The starting design is a nanobody that sits against a small CPxCG-related zinc finger protein from Haloferacales, using all three CDR loops and part of its framework.

Target sequence: MSETYLCSVCREPTERSYGVRYIVLTCPACGRHGRHVHASLVPLLDRVPESERSDDWEDRPLDERLLEALERGDISLGDTAV

Starting nanobody: EVQLLESGGGLVQPGGSLRLSCAASGFTIGDHVTYWVRQAPGKGPEWVSTITAGDGSTYYADSVKGRFTISRDNSKNTLYLQMNSLRAEDTAVYYCAKVEPEGYYSGKRYRGQGTLVTVSS

Here is the predicted structure of the unmutated complex.
């Protein structure tokens, strides 16, 4: 069973055979080296209130958005399968 | 041989709808992660939406969330993109794609030839 990871920058999907919160690789689409987050974590960002979203929210890497949301307490990883 | 064949593109007015299809052969569509990418004139590729293998969880770019729906029909081995409330900025060639199987140094992506969607008054 494969798990889906999304490039933090361009969202290109990648499959791996194990489940962790993120993997580090060079994205085959955009060439950026960095975190590819487990796809199941991405919907947690919908819990961030729009009033707390920066003007550049849609341009921010997924991993940065997740870390900020965790620090503010808008989301919790205790609710996730990974 | 893996093949992906897109269809359903065309000219549509702003606010209109289109449904894109992607017929897959050489693999079982429900067993693989599949996704849509688009490329507007003069721009680089932009990821649009992904559907996962197995349970079929779906993910969307912020620019299309709430307007586009990715789905599949395993009995027809076909991926779909339902596009509603279309805007001029949705004008692009749309490609369906299959995640490259876990492998070393794969720069090859399985995608079709694309289908052109033009949103214009």
């Amino acid at each position: 069973m494969s798990e889906t990871y999304l490039c933090s920058v361009c969202r290109e999907p990648t499959e791996r055979s194990y489940g962790v919160r993120y993997i580090v690789l060079t994205c085959p689409a955009c060439g950026r080296h960095g975190r590819h987050v487990h796809a199941s974590l991405v919907p947690l960002l919908d819990r961030v209130p729009e009033s707390e979203r920066s003007d550049d929210w849609e341009d921010r890497p997924l991993d940065e958005r997740l870390l900020e949301a965790l620090e503010r307490g808008d989301i919790s990883l205790g609710d996730t399968a990974v | 041989e893996v093949q992906l064949l897109e269809s359903g593109g065309g000219l549509v007015q702003p606010g209109g709808s289109l449904r894109l299809s992607c017929a897959a052969s050489g693999f079982t569509i429900g067993d693989h992660v599949t996704y849509w990418v688009r490329q507007a004139p003069g721009k680089g590729p932009e990821w649009v939406s992904t559907i996962t293998a197995g349970d079929g969880s779906t993910y969307y770019a912020d620019s299309v969330k709430g307007r586009f729906t990715i789905s599949r029909d395993n009995s027809k081995n076909t991926l779909y993109l339902q596009m509603n409330s279309l805007r001029a900025e949705d004008t692009a060639v749309y490609y369906c794609a299959k995640v490259e199987p876990e492998g070393y140094y794969s720069g090859k992506r399985y995608r079709g030839q694309g289908t052109l969607v033009t949103v214009s008054s």

All structures and binding outcomes here are computer predictions, not measurements. Residues are numbered sequentially along each chain, not by an antibody scheme.

The binder's Val33, Tyr35, Thr50, Val99 and Arg109 gather around a target strand made of Glu12, Pro13, Thr14 and Glu15. To one side, binder Tyr59 rests on a target helix, while framework residues Asp62 and Lys65 form salt bridges with target Arg65 and Asp46.

What happens with Thr50→Tyr and Thr52→Tyr in CDR2, where the threonines touch target Pro13 and Thr4, respectively? The variant ranks far worse than the starting design, and no reliable pose emerges. There may be too little room for one or both rings.

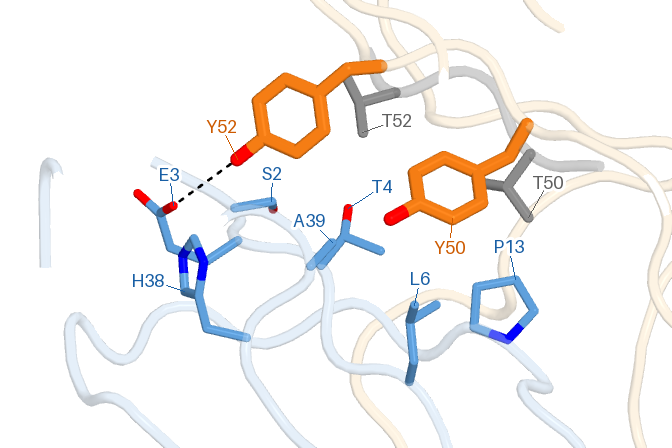
Thr50→Tyr and Thr52→Tyr, with old side chains in gray, new ones in orange, and target residues including Thr4, Leu6 and Pro13 in blue. In every panel, a dashed line is a polar contact in that particular model; only those that persist from model to model count as bonds in the text.

Binder Val33 in CDR1 lies against target Thr4, Pro13 and Glu15, and Val99 in CDR3 against Pro13, Thr14 and Glu15. How do Val33→Ser and Val99→Lys fare? The modelled interaction gets much weaker, and the binder's placement becomes uncertain. Losing hydrophobic cover over the strand is a plausible cause.

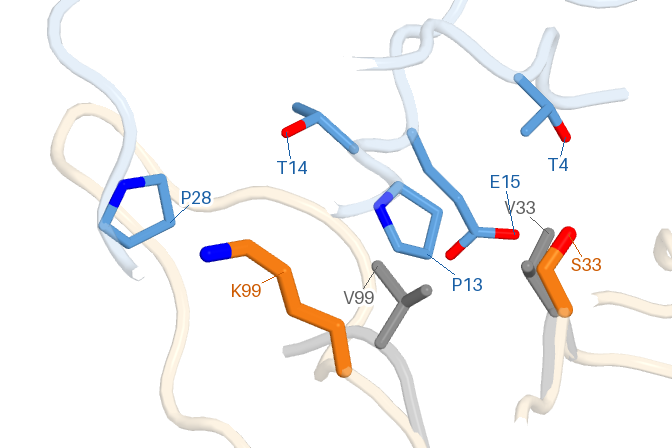
Val33→Ser and Val99→Lys, overlaid on the earlier pose near target Pro13, Thr14 and Glu15.

What about Val99→Ile alone, which adds one carbon over the same stretch? The ranking hardly moves, so the starting design remains the running best. Isoleucine touches only target Pro13, while binder Arg109 gains hydrogen bonds to Thr14 and the Pro13 backbone. Gains and losses may cancel.

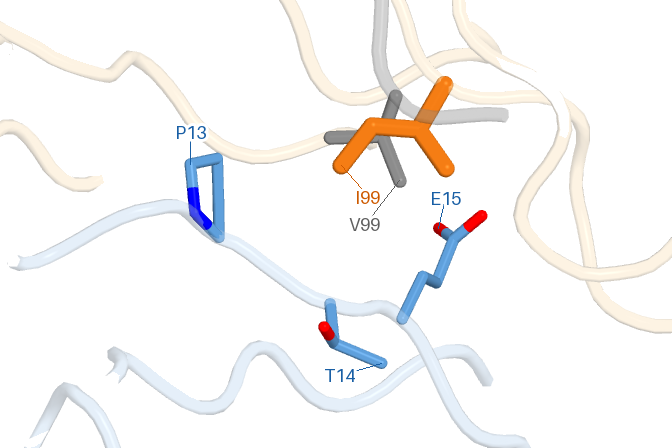
Val99→Ile beside target Pro13, Thr14 and Glu15.

Suppose that valine instead takes the swap Val99→Tyr, together with Tyr105→Asp at a CDR3 position with no steady contact. What then? This variant comes out ahead in the prediction and becomes the running best. Tyr99 lies on target Thr14 and Glu15. Asp105 forms a salt bridge and a backbone hydrogen bond with target Arg16 and a hydrogen bond with target Tyr18, which binder Tyr104 now also touches. Pairing an acid with the arginine probably helps anchor CDR3, though the credit cannot be divided between the swaps.

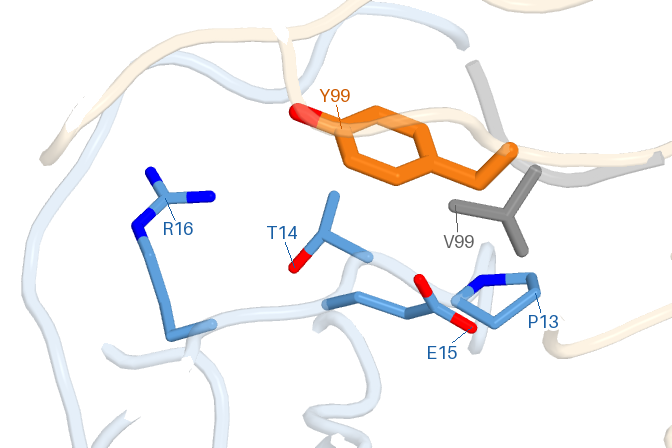
Val99→Tyr beside target Pro13 through Arg16.

With those positions now on the target's Thr14, Glu15, Arg16 and Tyr18, what do Tyr99→Thr and Asp105→Leu do? The pair ranks worse. Thr99 touches Pro13 and hydrogen-bonds to Glu15, but Leu105 finds no lasting partner and binder Tyr104 leaves Tyr18. New contacts from binder Glu102 to target Arg16 and Ser17 apparently fail to compensate.

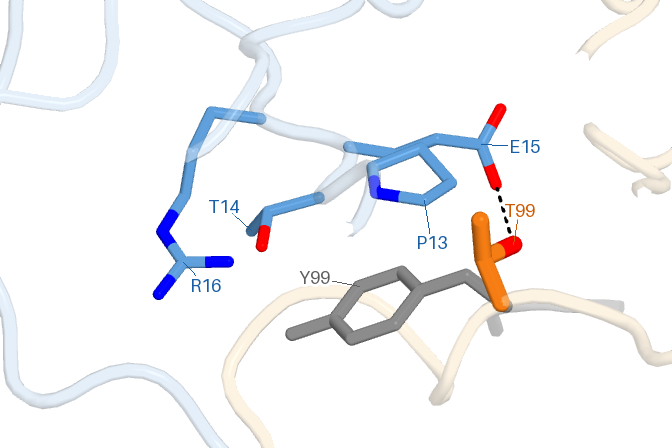
Tyr99→Thr beside target Pro13 through Arg16.

Binder Tyr35 covers target Glu12 and Pro13 and hydrogen-bonds to Glu12. Binder Tyr59 covers Ala39, Val42 and Pro43 and hydrogen-bonds to the Ala39 backbone. Where do Tyr35→Gln and Tyr59→Asp leave the design? It falls far behind in the prediction, without a dependable pose. Both swaps remove broad packing surfaces, and aspartate probably suits the nonpolar helix patch poorly.

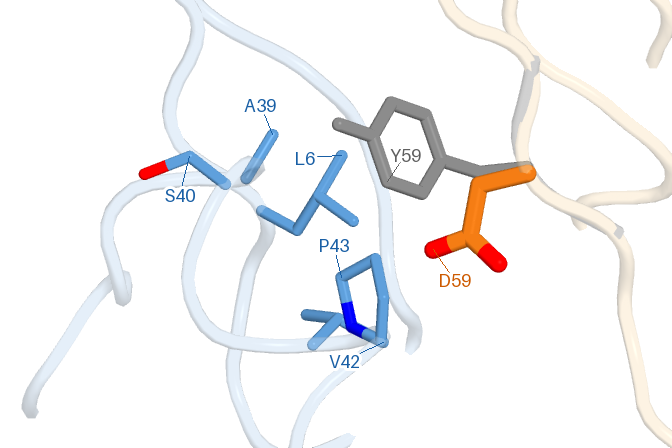
Tyr59→Asp, overlaid on the earlier pose near target Ala39, Val42 and Pro43.

What if the ring over target Glu12 and Pro13 grows through Tyr35→Trp, while Ser57→Thr changes a CDR2 residue with no steady contact? The modelled interaction gets much stronger, and both swaps join the running best. Trp35 touches the same residues without the hydrogen bond, and binder His32 now meets target Glu15. Thr57 still has no steady partner, so the wider ring against proline is the likelier cause, although this variant does not isolate it.

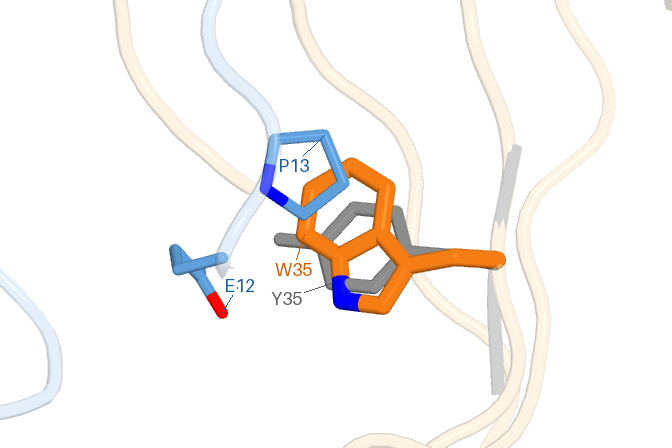
Tyr35→Trp beside target Glu12 and Pro13.

Binder Tyr59 now rests on target Ala39 and Pro43, and Asp105 holds Arg16 and Tyr18. How do Tyr59→Phe and Asp105→Ser compare? They rank worse. Phe59 adds contact with target Leu6 and Val42, but Ser105 holds nothing steadily, and the framework salt bridges disappear. The lost charge pairs may outweigh the extra packing.

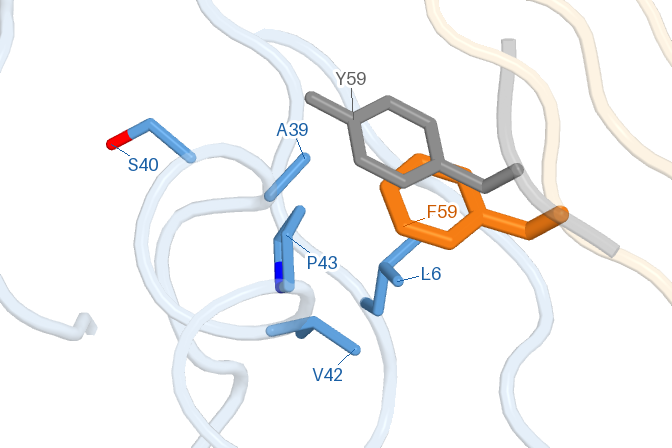
Tyr59→Phe among target Leu6, Ala39, Val42 and Pro43.

What comes of Val33→Ala, where valine touches target Pro13 and Glu15 and makes a backbone hydrogen bond to the latter? The modelled interaction gets far weaker. Alanine keeps its contacts with Glu15 but no longer reaches Pro13, and binder His32 stops packing against Glu15. Valine's branched side chain seems to fill space that a methyl group cannot.

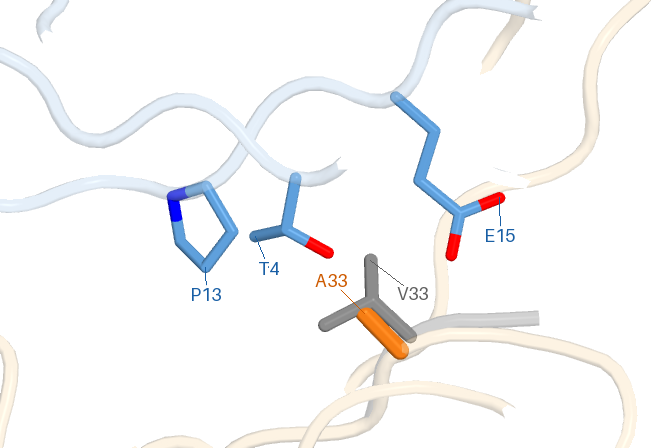
Val33→Ala beside target Thr4, Pro13 and Glu15.

In CDR2, Thr50 touches target Pro13, while Asp55 has no regular partner. Do Thr50→Ile and Asp55→Arg help or hurt? The variant comes out behind in the prediction. Ile50 reaches target Leu6 as well as Pro13, and Arg55 stays unengaged. Binder Trp35 loses Glu12 and Tyr99 loses a hydrogen bond to Arg16, but these contacts do not clearly explain the result.

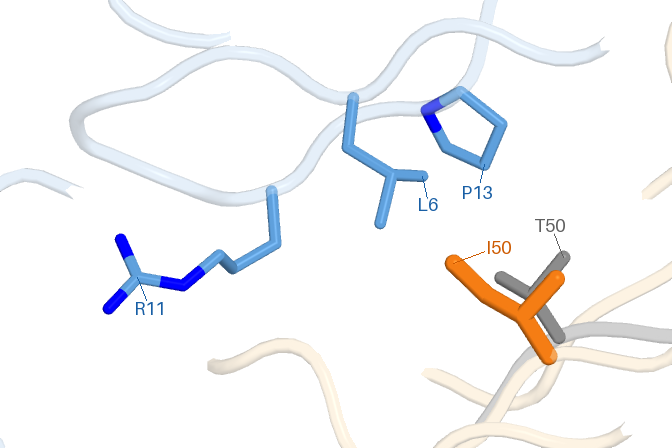
Thr50→Ile beside target Leu6, Arg11 and Pro13.

In CDR3, Pro101 grazes target Glu15 and Tyr104 leans on target Tyr18. What follows from Pro101→Ala and Tyr104→Asn? The design ranks far worse. Ala101 still grazes Glu15, but Asn104 loses Tyr18 and binder His32 lets go of Glu15. Lost aromatic packing, a looser loop without proline, or both could be responsible.

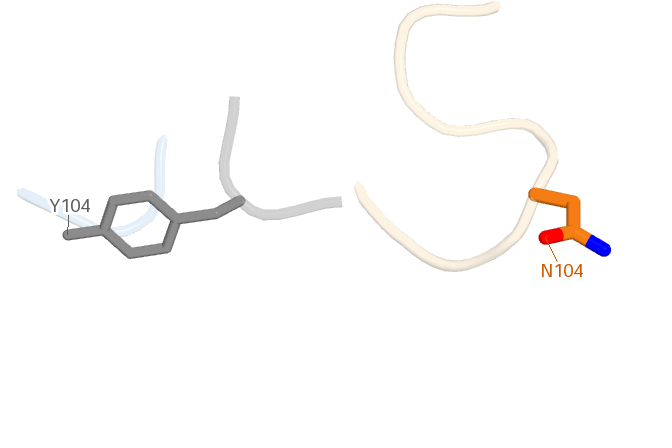
Tyr104→Asn, with the old binder overlaid on the new pose and no target residue close enough to draw.

How does the design respond to Gly54→Asn, at a CDR2 position with no lasting contact? It comes out about level in the prediction, and the swap is not kept. Asparagine only brushes target Ser2, probably too lightly to matter.

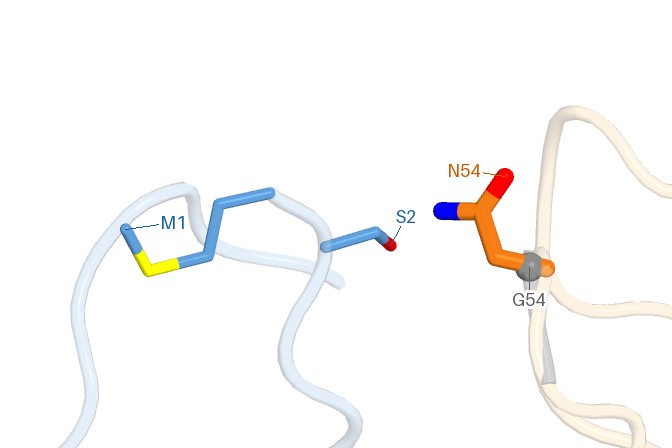
Gly54→Asn near target Met1 and Ser2.

Binder Asp31 skims target Ser2 and Glu15, and Thr52 sits against Thr4. What do Asp31→Asn and Thr52→Tyr bring? The modelled interaction gets much weaker, with no convincing pose. Both variants carrying Tyr52 behave this way, which suggests crowding, though neither tests it alone.

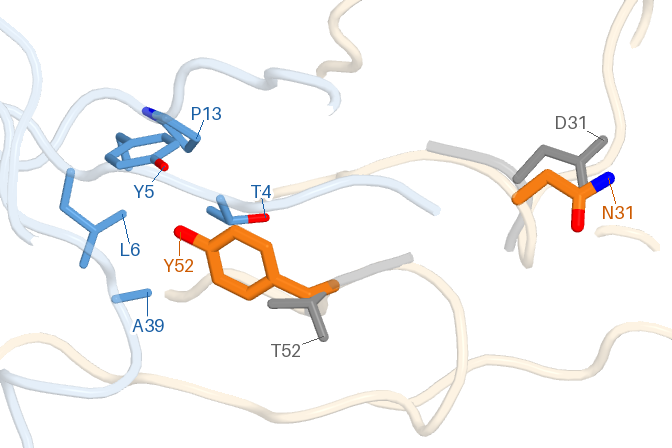
Asp31→Asn and Thr52→Tyr, overlaid on the earlier pose near target Thr4, Leu6 and Pro13.

What about Tyr59→Val, which replaces the ring on target Ala39 and Pro43 with a short, branched side chain? This variant ranks better and becomes the running best. Val59 nestles against target Leu6, Val42 and Pro43, and a close approach of like charges between binder Asp62 and target Glu58 eases. A compact hydrophobic residue appears to fit this patch better than tyrosine.

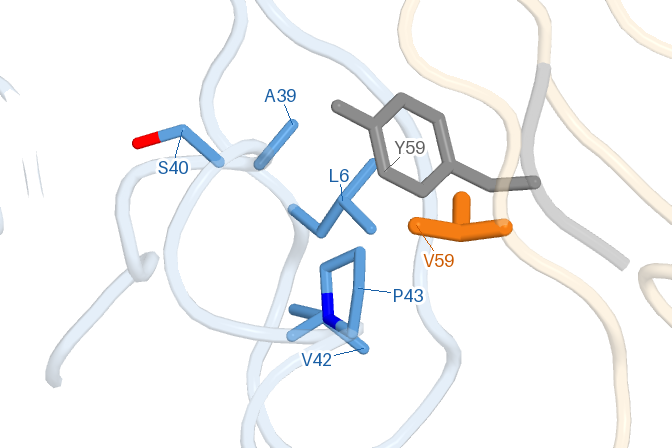
Tyr59→Val among target Leu6, Ala39, Val42 and Pro43.

Binder Thr52 still touches target Thr4, while Arg109 forms a salt bridge with Glu12 and hydrogen bonds with Thr14 and the Pro13 backbone. How do Thr52→Ala and Arg109→Pro turn out? They come out far behind in the prediction. Ala52 retains Thr4, but Pro109 scarcely reaches Glu12, and binder Tyr99 and Tyr104 slip off Glu15 and Tyr18. Losing the arginine's polar network is the likelier cause.

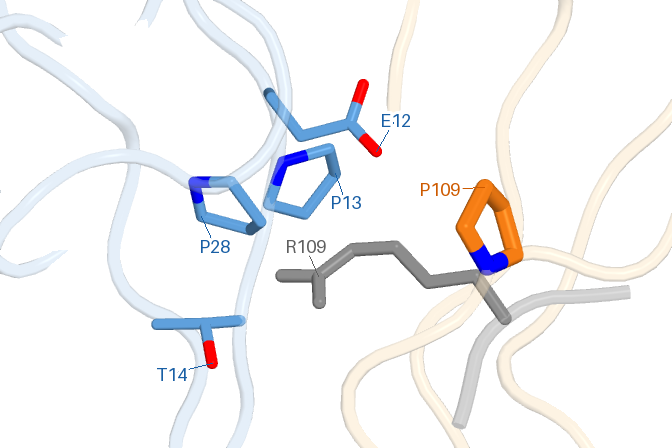
Arg109→Pro near target Glu12, Pro13, Thr14 and Pro28.

What if that arginine changes through Arg109→Leu, while Tyr99→Gly removes the ring lying on target Thr14 and Glu15? This also ranks far worse. Leu109 only skims Glu12, Gly99 only skims Glu15, and binder His32 and Tyr104 lose their partners. Neither replacement seems able to hold the strand as its predecessor does.

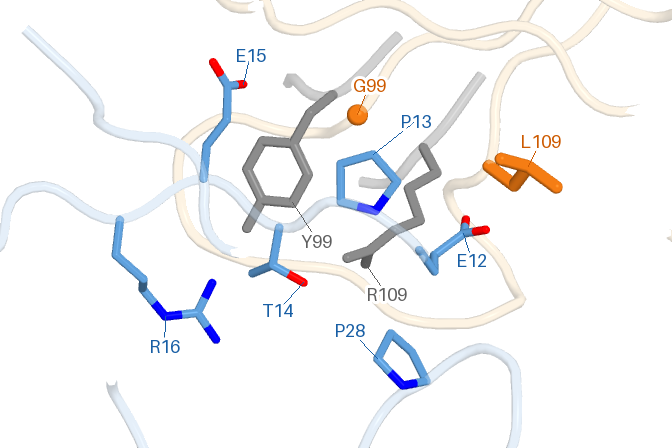
Tyr99→Gly and Arg109→Leu along target Glu12 through Arg16.

Binder Trp35 now rests on target Pro13 alone. What does Trp35→Phe do? The modelled interaction gets far weaker. Phe35 touches both Glu12 and Pro13, yet binder His32 loses Glu15 and Arg109 loses its bond to the Pro13 backbone. Tryptophan's larger ring may seat the neighbouring residues better, consistent with the gain when it arrives alongside Thr57.

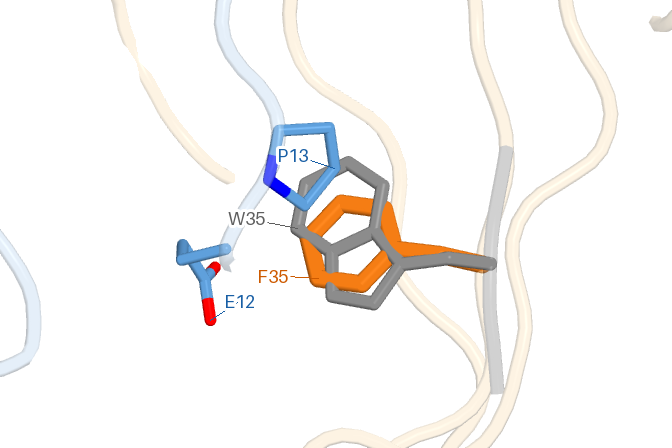
Trp35→Phe beside target Glu12 and Pro13.

Binder Asp105 pairs with target Arg16, and binder Arg109 with target Glu12. What happens when Asp105→Asn and Arg109→Leu make both positions neutral? The variant lands far behind in the prediction. Neither new residue keeps a steady contact, and binder Tyr99 and Tyr104 lose Glu15 and Tyr18. The salt bridges probably pin CDR3 at either end of the strand, though their separate contributions are unresolved.

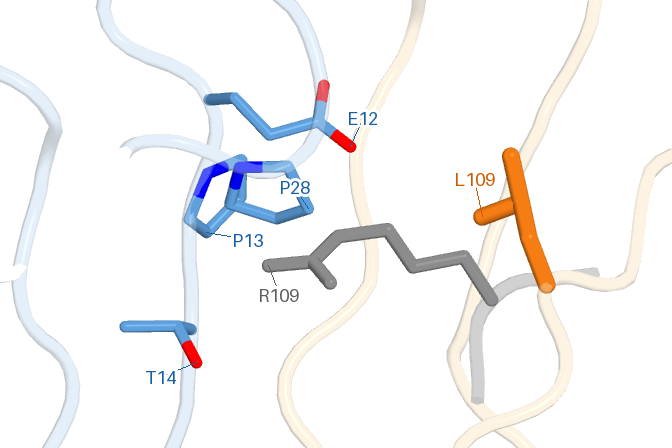
Arg109→Leu near target Glu12, Pro13, Thr14 and Pro28.

The best design overall carries Tyr35→Trp, Ser57→Thr, Tyr59→Val, Val99→Tyr and Tyr105→Asp. It ranks far better than the start and has a confidently predicted interface, in which Thr57 also touches target Pro43.

Final nanobody: EVQLLESGGGLVQPGGSLRLSCAASGFTIGDHVTWWVRQAPGKGPEWVSTITAGDGTTVYADSVKGRFTISRDNSKNTLYLQMNSLRAEDTAVYYCAKYEPEGYDSGKRYRGQGTLVTVSS

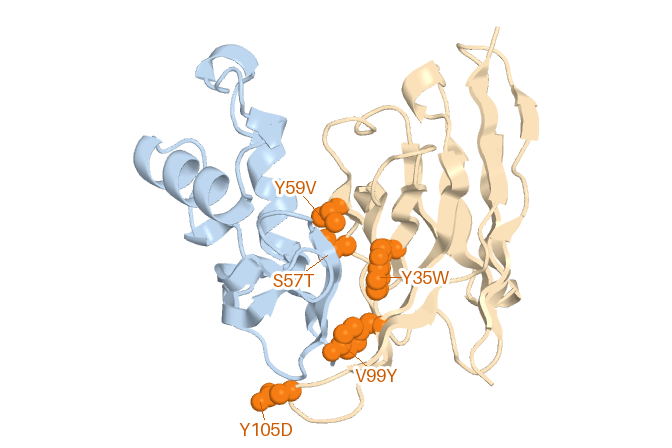
The whole final complex, with the target in pale blue, the binder in pale orange and side chains that differ from the start as orange spheres.

For this target, the predictions favor a binder that covers the middle of the Glu12 to Arg16 strand and matches the charges at its ends. On the binder, that means a large aromatic Trp35 and a branched Val33 over target Pro13, with His32 and Tyr99 against Glu15. It also means a positive Arg109 facing target Glu12, a negative Asp105 facing Arg16, and an aromatic Tyr104 on Tyr18, although the evidence for these comes from paired swaps. A compact, hydrophobic Val59 suits the target's Leu6, Val42 and Pro43 patch, with the framework salt bridges alongside.

The predictions disfavor shrinking binder positions 33 or 35. Less directly, they argue against bulky side chains at 50 and 52, a charge at 59, stripping the rings from 99 and 104, and neutralizing 105 and 109.